The target was an ATPase (AAA superfamily)-like protein from Bifidobacterium, or possibly one domain of it.

Target sequence: MESADQLFTSQYRGNLYENMVVVEIVKRYQALGREPKLFYWRDSNKKEIDLIIEKGGRPLYAVEVKSSSSFNPKSFEILEDLAPDFGLPVDNRFVVYGGDESFATSHGQVIGITDLGRLVG

Starting antibody Fv (heavy chain H: and light chain L:, each numbered sequentially; target residues have no prefix): VH: EVQLQQSGAELVKPGASVKLSCTSSGFTFTDYAMQWVKQRPEEGLEWIGRIVPRTGRTKYDPKFQGKATITVDTSSNTAYLQLNSLTSEDTALYYCTRPPVGGISPESYWGQGTLVTVSA VL: DIQMTQSPASLSASVGETVTITCRASGNAGIFLSWFQQKQGKSPQLLVYSASYLLDGVPSRFSGSGSGTQYSLKINSLQPEDFGTYYCQHLYYGLFTFGGGTKLEIK

Nothing was tested at the bench, so every structure and every effect on binding is a model's prediction.

## Step 1: L:Y93H

L:Y93H was predicted to leave binding about the same. In CDR-L3, the tyrosine lay against R42, D43 and S44 and made a backbone-to-backbone hydrogen bond with S44. Histidine kept that bond and added another to S44, but lost touch with R42, while H:K59 stopped packing against D43. Main-chain bonds need no particular side chain, which may explain the tolerance. The starting design remained the parent.

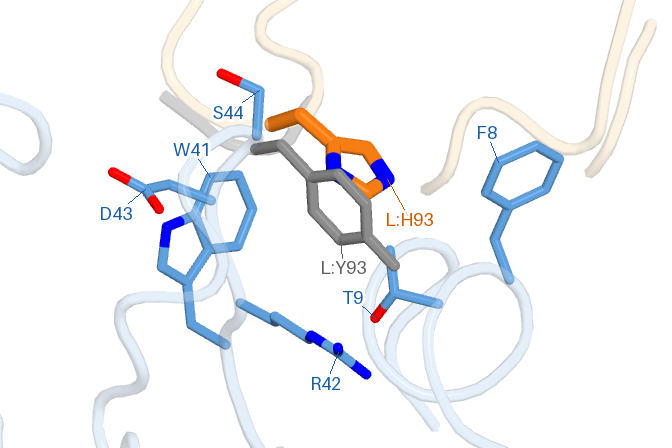
L:Y93H near W41, R42, D43 and S44, with the old side chain gray, the new one orange and target residues blue. Each close-up shows one of several predicted models, with close polar atoms joined by dashes; only those that persist from model to model count as bonds in the text.

## Step 2: H:P106V/L:L91F

With H:P106V/L:L91F, the antibody was predicted to bind more tightly. Valine in CDR-H3 rested on R58, as proline had. In CDR-L3, phenylalanine kept the leucine's contacts with W41 and F86 and also reached D85. Elsewhere, H:P99 met D85 and L:Y53 hydrogen-bonded to K37, while L:Y49 left R58. A broad ring plausibly suited the target's aromatic pair, though either edit could have supplied the gain. Both were carried forward.

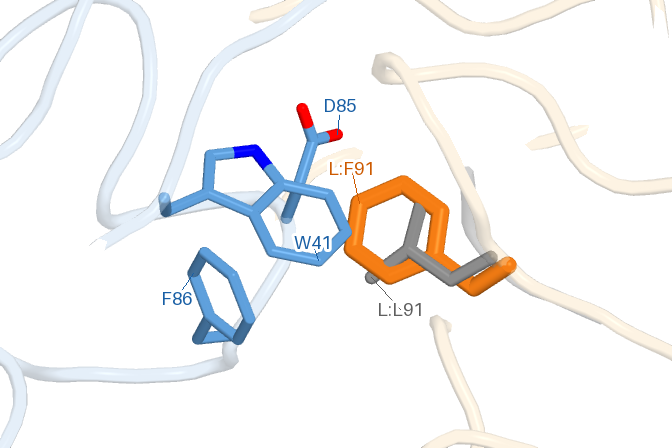
L:L91F beside target residues W41, D85 and F86.

## Step 3: H:G102D/L:F91L

The pair H:G102D/L:F91L was predicted to impair binding severely. In the parent, H:G102 of CDR-H3 only grazed R58, P59 and F86, and L:F91 sat against W41, D85 and F86. The variant could not be placed reliably, so its contacts were unknown. Leucine had been accommodated in the starting design, casting suspicion on the aspartate, which may have crowded the loop or forced a charge against nonpolar residues. Neither edit was kept.

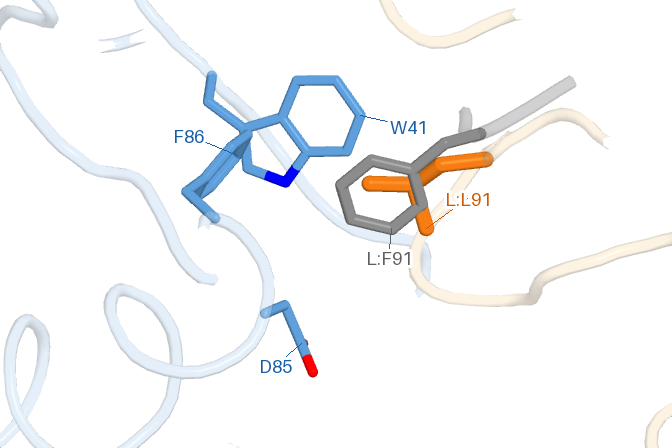
L:F91L with target residues W41, D85 and F86.

## Step 4: H:S105I/L:F32P

The variant H:S105I/L:F32P was predicted to bind far more weakly. L:F32 in CDR-L1 had covered a hydrophobic patch of F39, W41, P59 and F86, whereas H:S105 had merely brushed R58. Neither replacement held a consistent contact with the target. H:P99 also lost D85 and H:I104 lost its backbone hydrogen bond to R58, although H:R57 gained a salt bridge with D81. Removing the ring from that patch was the likelier cause, but the edits were not separated. The parent stood.

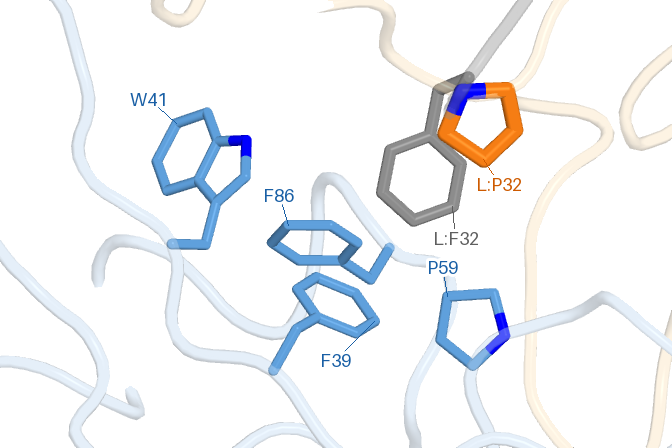
L:F32P near target residues F39, W41, P59 and F86.

## Step 5: H:G103Y/L:G94E

H:G103Y/L:G94E was predicted to impair binding greatly. Both glycines had skimmed the target, H:G103 along R58, P59 and F86 through L88, and L:G94 along W41, D43 and S44. No dependable arrangement of the complex emerged. Tyrosine may have been too bulky for so close an approach, or glutamate may have been repelled by D43. Both edits were dropped.

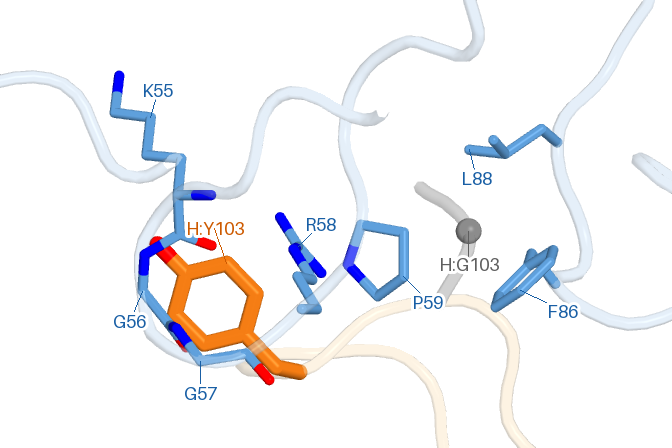
H:G103Y laid onto the earlier design's pose, near R58, P59, F86 and L88.

## Step 6: H:D31T/L:Y93V

Predicted binding hardly changed with H:D31T/L:Y93V. In CDR-H1, threonine kept the aspartate's contact with P89 and added G87. Valine gave up the tyrosine's hydrogen bonds to S44 and settled against W41, D43 and L82. Its neighbor L:Y92 gained contacts with M1 and W41 and a hydrogen bond to the R42 backbone. CDR-L3 seemed to have traded one grip for a comparable one, and the parent was retained.

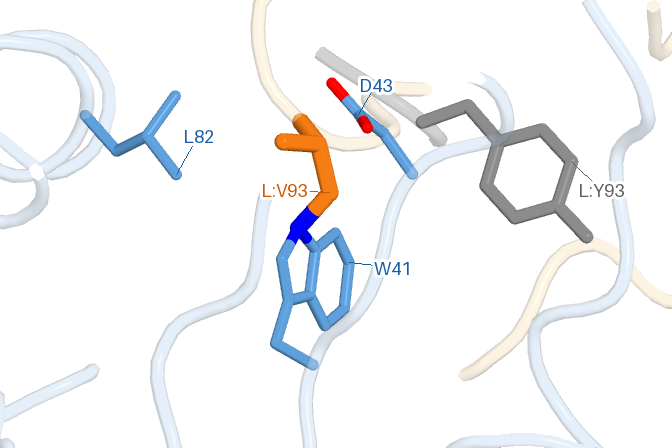
L:Y93V beside W41, D43 and L82, with the old binder laid onto the new pose.

## Step 7: H:V101W

The single edit H:V101W was predicted to improve binding. Valine in CDR-H3 had scarcely reached F86 and G87, but tryptophan lay against R58, P59 and F86. Its large, flat ring probably covered surface that valine left open, and such rings pair well with proline, phenylalanine and arginine. The gain came despite the loss of the hydrogen bond between L:Y53 and K37. This variant became the parent.

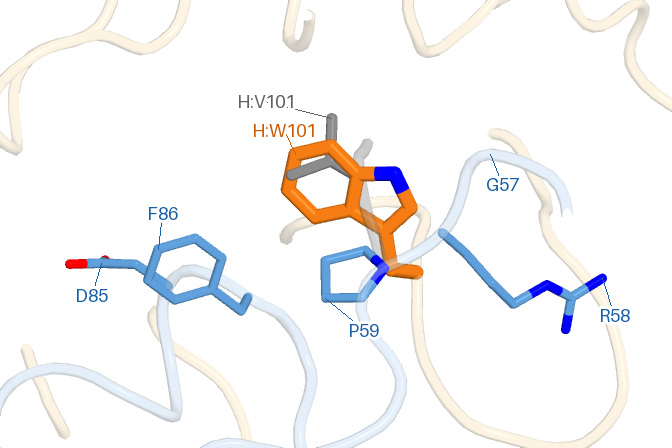
H:V101W beside R58, P59 and F86, with the old binder laid onto the new pose.

## Step 8: H:Y32R/L:F91L

Carrying H:Y32R/L:F91L, the antibody was predicted to bind more weakly. The CDR-H1 tyrosine had rested on G87, whereas arginine made only glancing contact with P84 and G87. Leucine held W41 and F86 but fell short of D85, which L:F96 now touched. H:D31 also lost a backbone hydrogen bond to R93. Each edit removed a ring and thinned the packing, so either could have been responsible. Both were discarded.

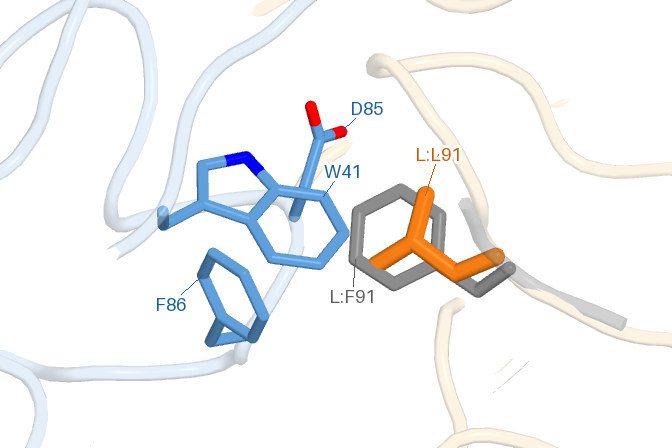
L:F91L next to target residues W41, D85 and F86.

## Step 9: L:F32Y

L:F32Y made little difference to predicted binding. Tyrosine covered F39, W41, P59 and F86 just as phenylalanine had, and its hydroxyl could hydrogen-bond to E54. That bond may only have repaid the cost of stripping water from the polar groups, leaving the ring as the useful part. The parent kept its phenylalanine.

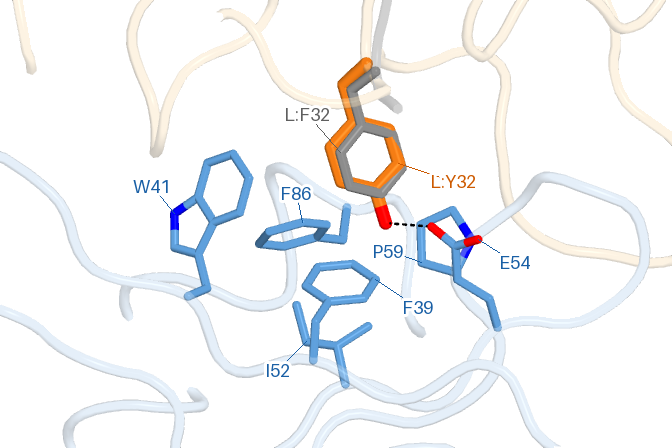
L:F32Y among target residues F39, W41, E54, P59 and F86.

## Step 10: L:Y93E/L:G94L

Together, L:Y93E/L:G94L were predicted to impair binding. The tyrosine had packed against D43 and paired its backbone with that of S44. Glutamate touched both residues and still hydrogen-bonded to the S44 backbone, but the main-chain pairing was gone. Leucine pressed against D43, L82 and D85, where glycine had only brushed W41 and D43. The extra contact may have been costly, since it placed an acid beside D43 and a nonpolar group against charged aspartates. The parent was unchanged.

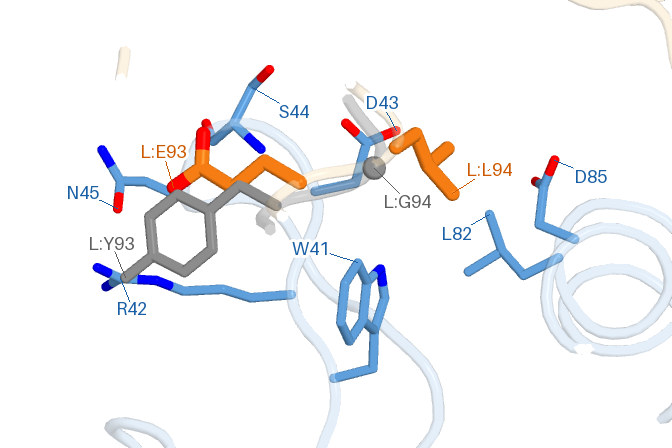
L:Y93E/L:G94L near target residues D43, S44, L82 and D85.

## Step 11: H:W101F/H:V106D

The design with H:W101F/H:V106D was predicted to bind more weakly. Phenylalanine kept P59 and F86 and gained a backbone hydrogen bond with G87, but lacked the tryptophan's contact with R58. Aspartate lay against R58, as valine had, and added a salt bridge to it. L:Y49 also packed against and hydrogen-bonded to R58. These polar gains may not have offset the smaller ring, or the aspartate may itself have been costly to shield from water. Neither edit went forward.

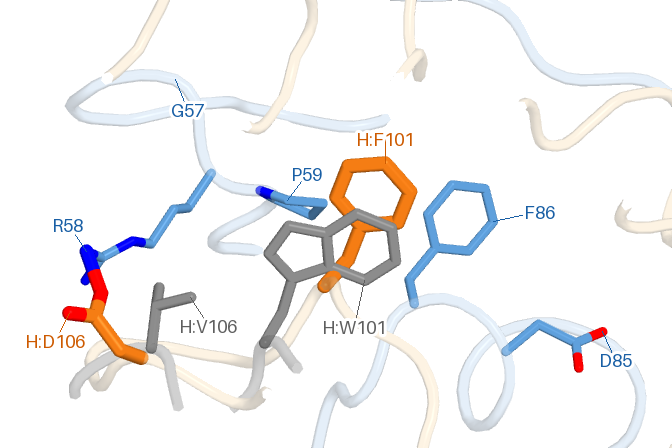
H:W101F/H:V106D beside target residues R58, P59 and F86.

## Step 12: H:I104E/H:S105D

With H:I104E/H:S105D, binding was predicted to stay roughly level. Both CDR-H3 positions had been at the fringe of R58. Glutamate remained there, aspartate made no lasting contact, and neither formed a salt bridge. These side chains probably faced mostly solvent, where added charge mattered little. The parent stayed in place.

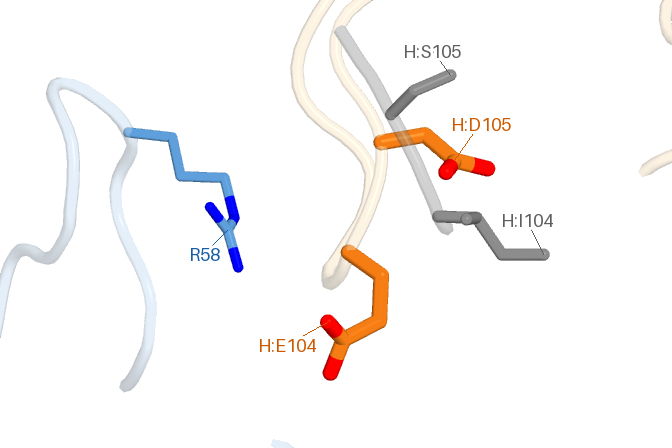
H:I104E/H:S105D near target residue R58.

## Step 13: L:F91R

On its own, L:F91R was predicted to impair binding drastically. Phenylalanine had nestled against W41, D85 and F86, and with arginine no credible pose was found. Although D85 offered an opposite charge, the site had accommodated only the nonpolar leucine and phenylalanine, suggesting that a long, charged side chain could not be buried there. The edit was rejected.

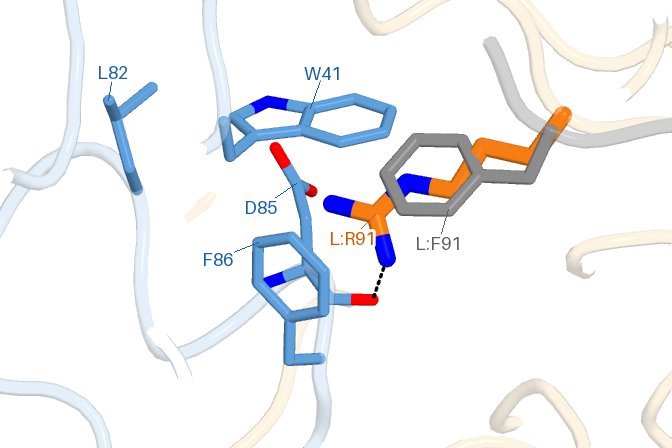
L:F91R with target residues W41, L82, D85 and F86.

## Step 14: H:I104D/L:I31M

H:I104D/L:I31M was predicted to improve binding. Aspartate, like isoleucine before it, made only slight contact with R58. In CDR-L1, isoleucine had packed against F39 alone, while the longer, more flexible methionine also reached E54, R58 and P59. This wider coverage, and the neutral result with an acid at H:104 in step 12, pointed toward methionine as the source of the gain, though it was never tried alone. Both edits were kept.

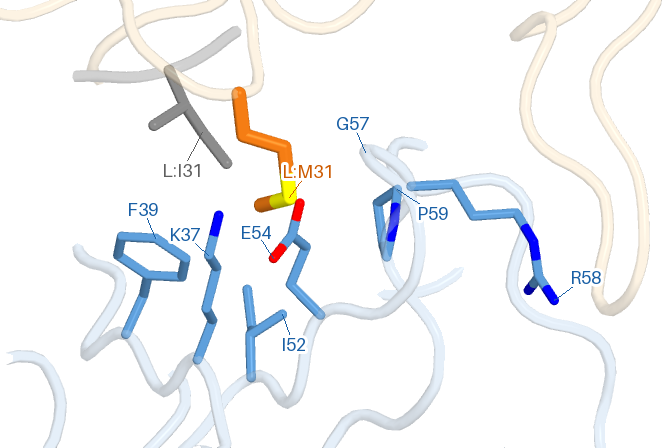
L:I31M beside target residues F39, E54, R58 and P59.

## The resulting design

The best design overall carried H:V101W/H:I104D/H:P106V/L:I31M/L:L91F. It was predicted to bind far more tightly than the starting antibody, with a confidently modelled interface.

Final sequence: VH: EVQLQQSGAELVKPGASVKLSCTSSGFTFTDYAMQWVKQRPEEGLEWIGRIVPRTGRTKYDPKFQGKATITVDTSSNTAYLQLNSLTSEDTALYYCTRPPWGGDSVESYWGQGTLVTVSA VL: DIQMTQSPASLSASVGETVTITCRASGNAGMFLSWFQQKQGKSPQLLVYSASYLLDGVPSRFSGSGSGTQYSLKINSLQPEDFGTYYCQHFYYGLFTFGGGTKLEIK

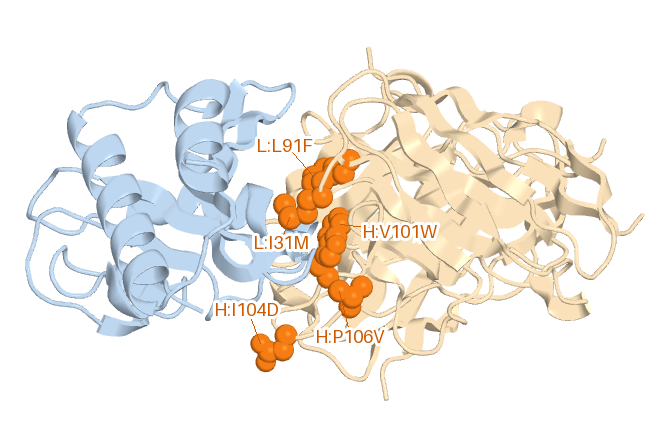
The whole final complex, with the target pale blue, the binder pale orange and side chains that differ from the start as orange spheres.

## What the predictions favor

The predictions favored covering the hydrophobic surface formed by F39, W41, P59 and F86, together with the adjacent R58. That meant tryptophan at H:101, the only gain traced to a single edit, with phenylalanine at L:91 and phenylalanine or tyrosine at L:32. Methionine at L:31 and valine at H:106 accompanied further predicted gains.

Around this core, H:R50 and H:K59 formed salt bridges with D85, H:K59 also paired with D43, and backbone hydrogen bonds joined H:A33 to P84 and L:Y93 to S44. The three heavy-chain residues were never varied, so their importance was inferred from structure alone. H:D31, L:Y93, H:I104 and H:S105 appeared tolerant of some substitutions.

The clearest thing to avoid was arginine at L:91. Evidence from paired edits also argued against removing the rings at L:32 and H:32, or replacing the glycines at H:102, H:103 and L:94 with bulky or acidic residues. New hydrogen bonds and salt bridges did not reliably improve predicted binding, whereas each improvement came with wider packing by a largely nonpolar side chain.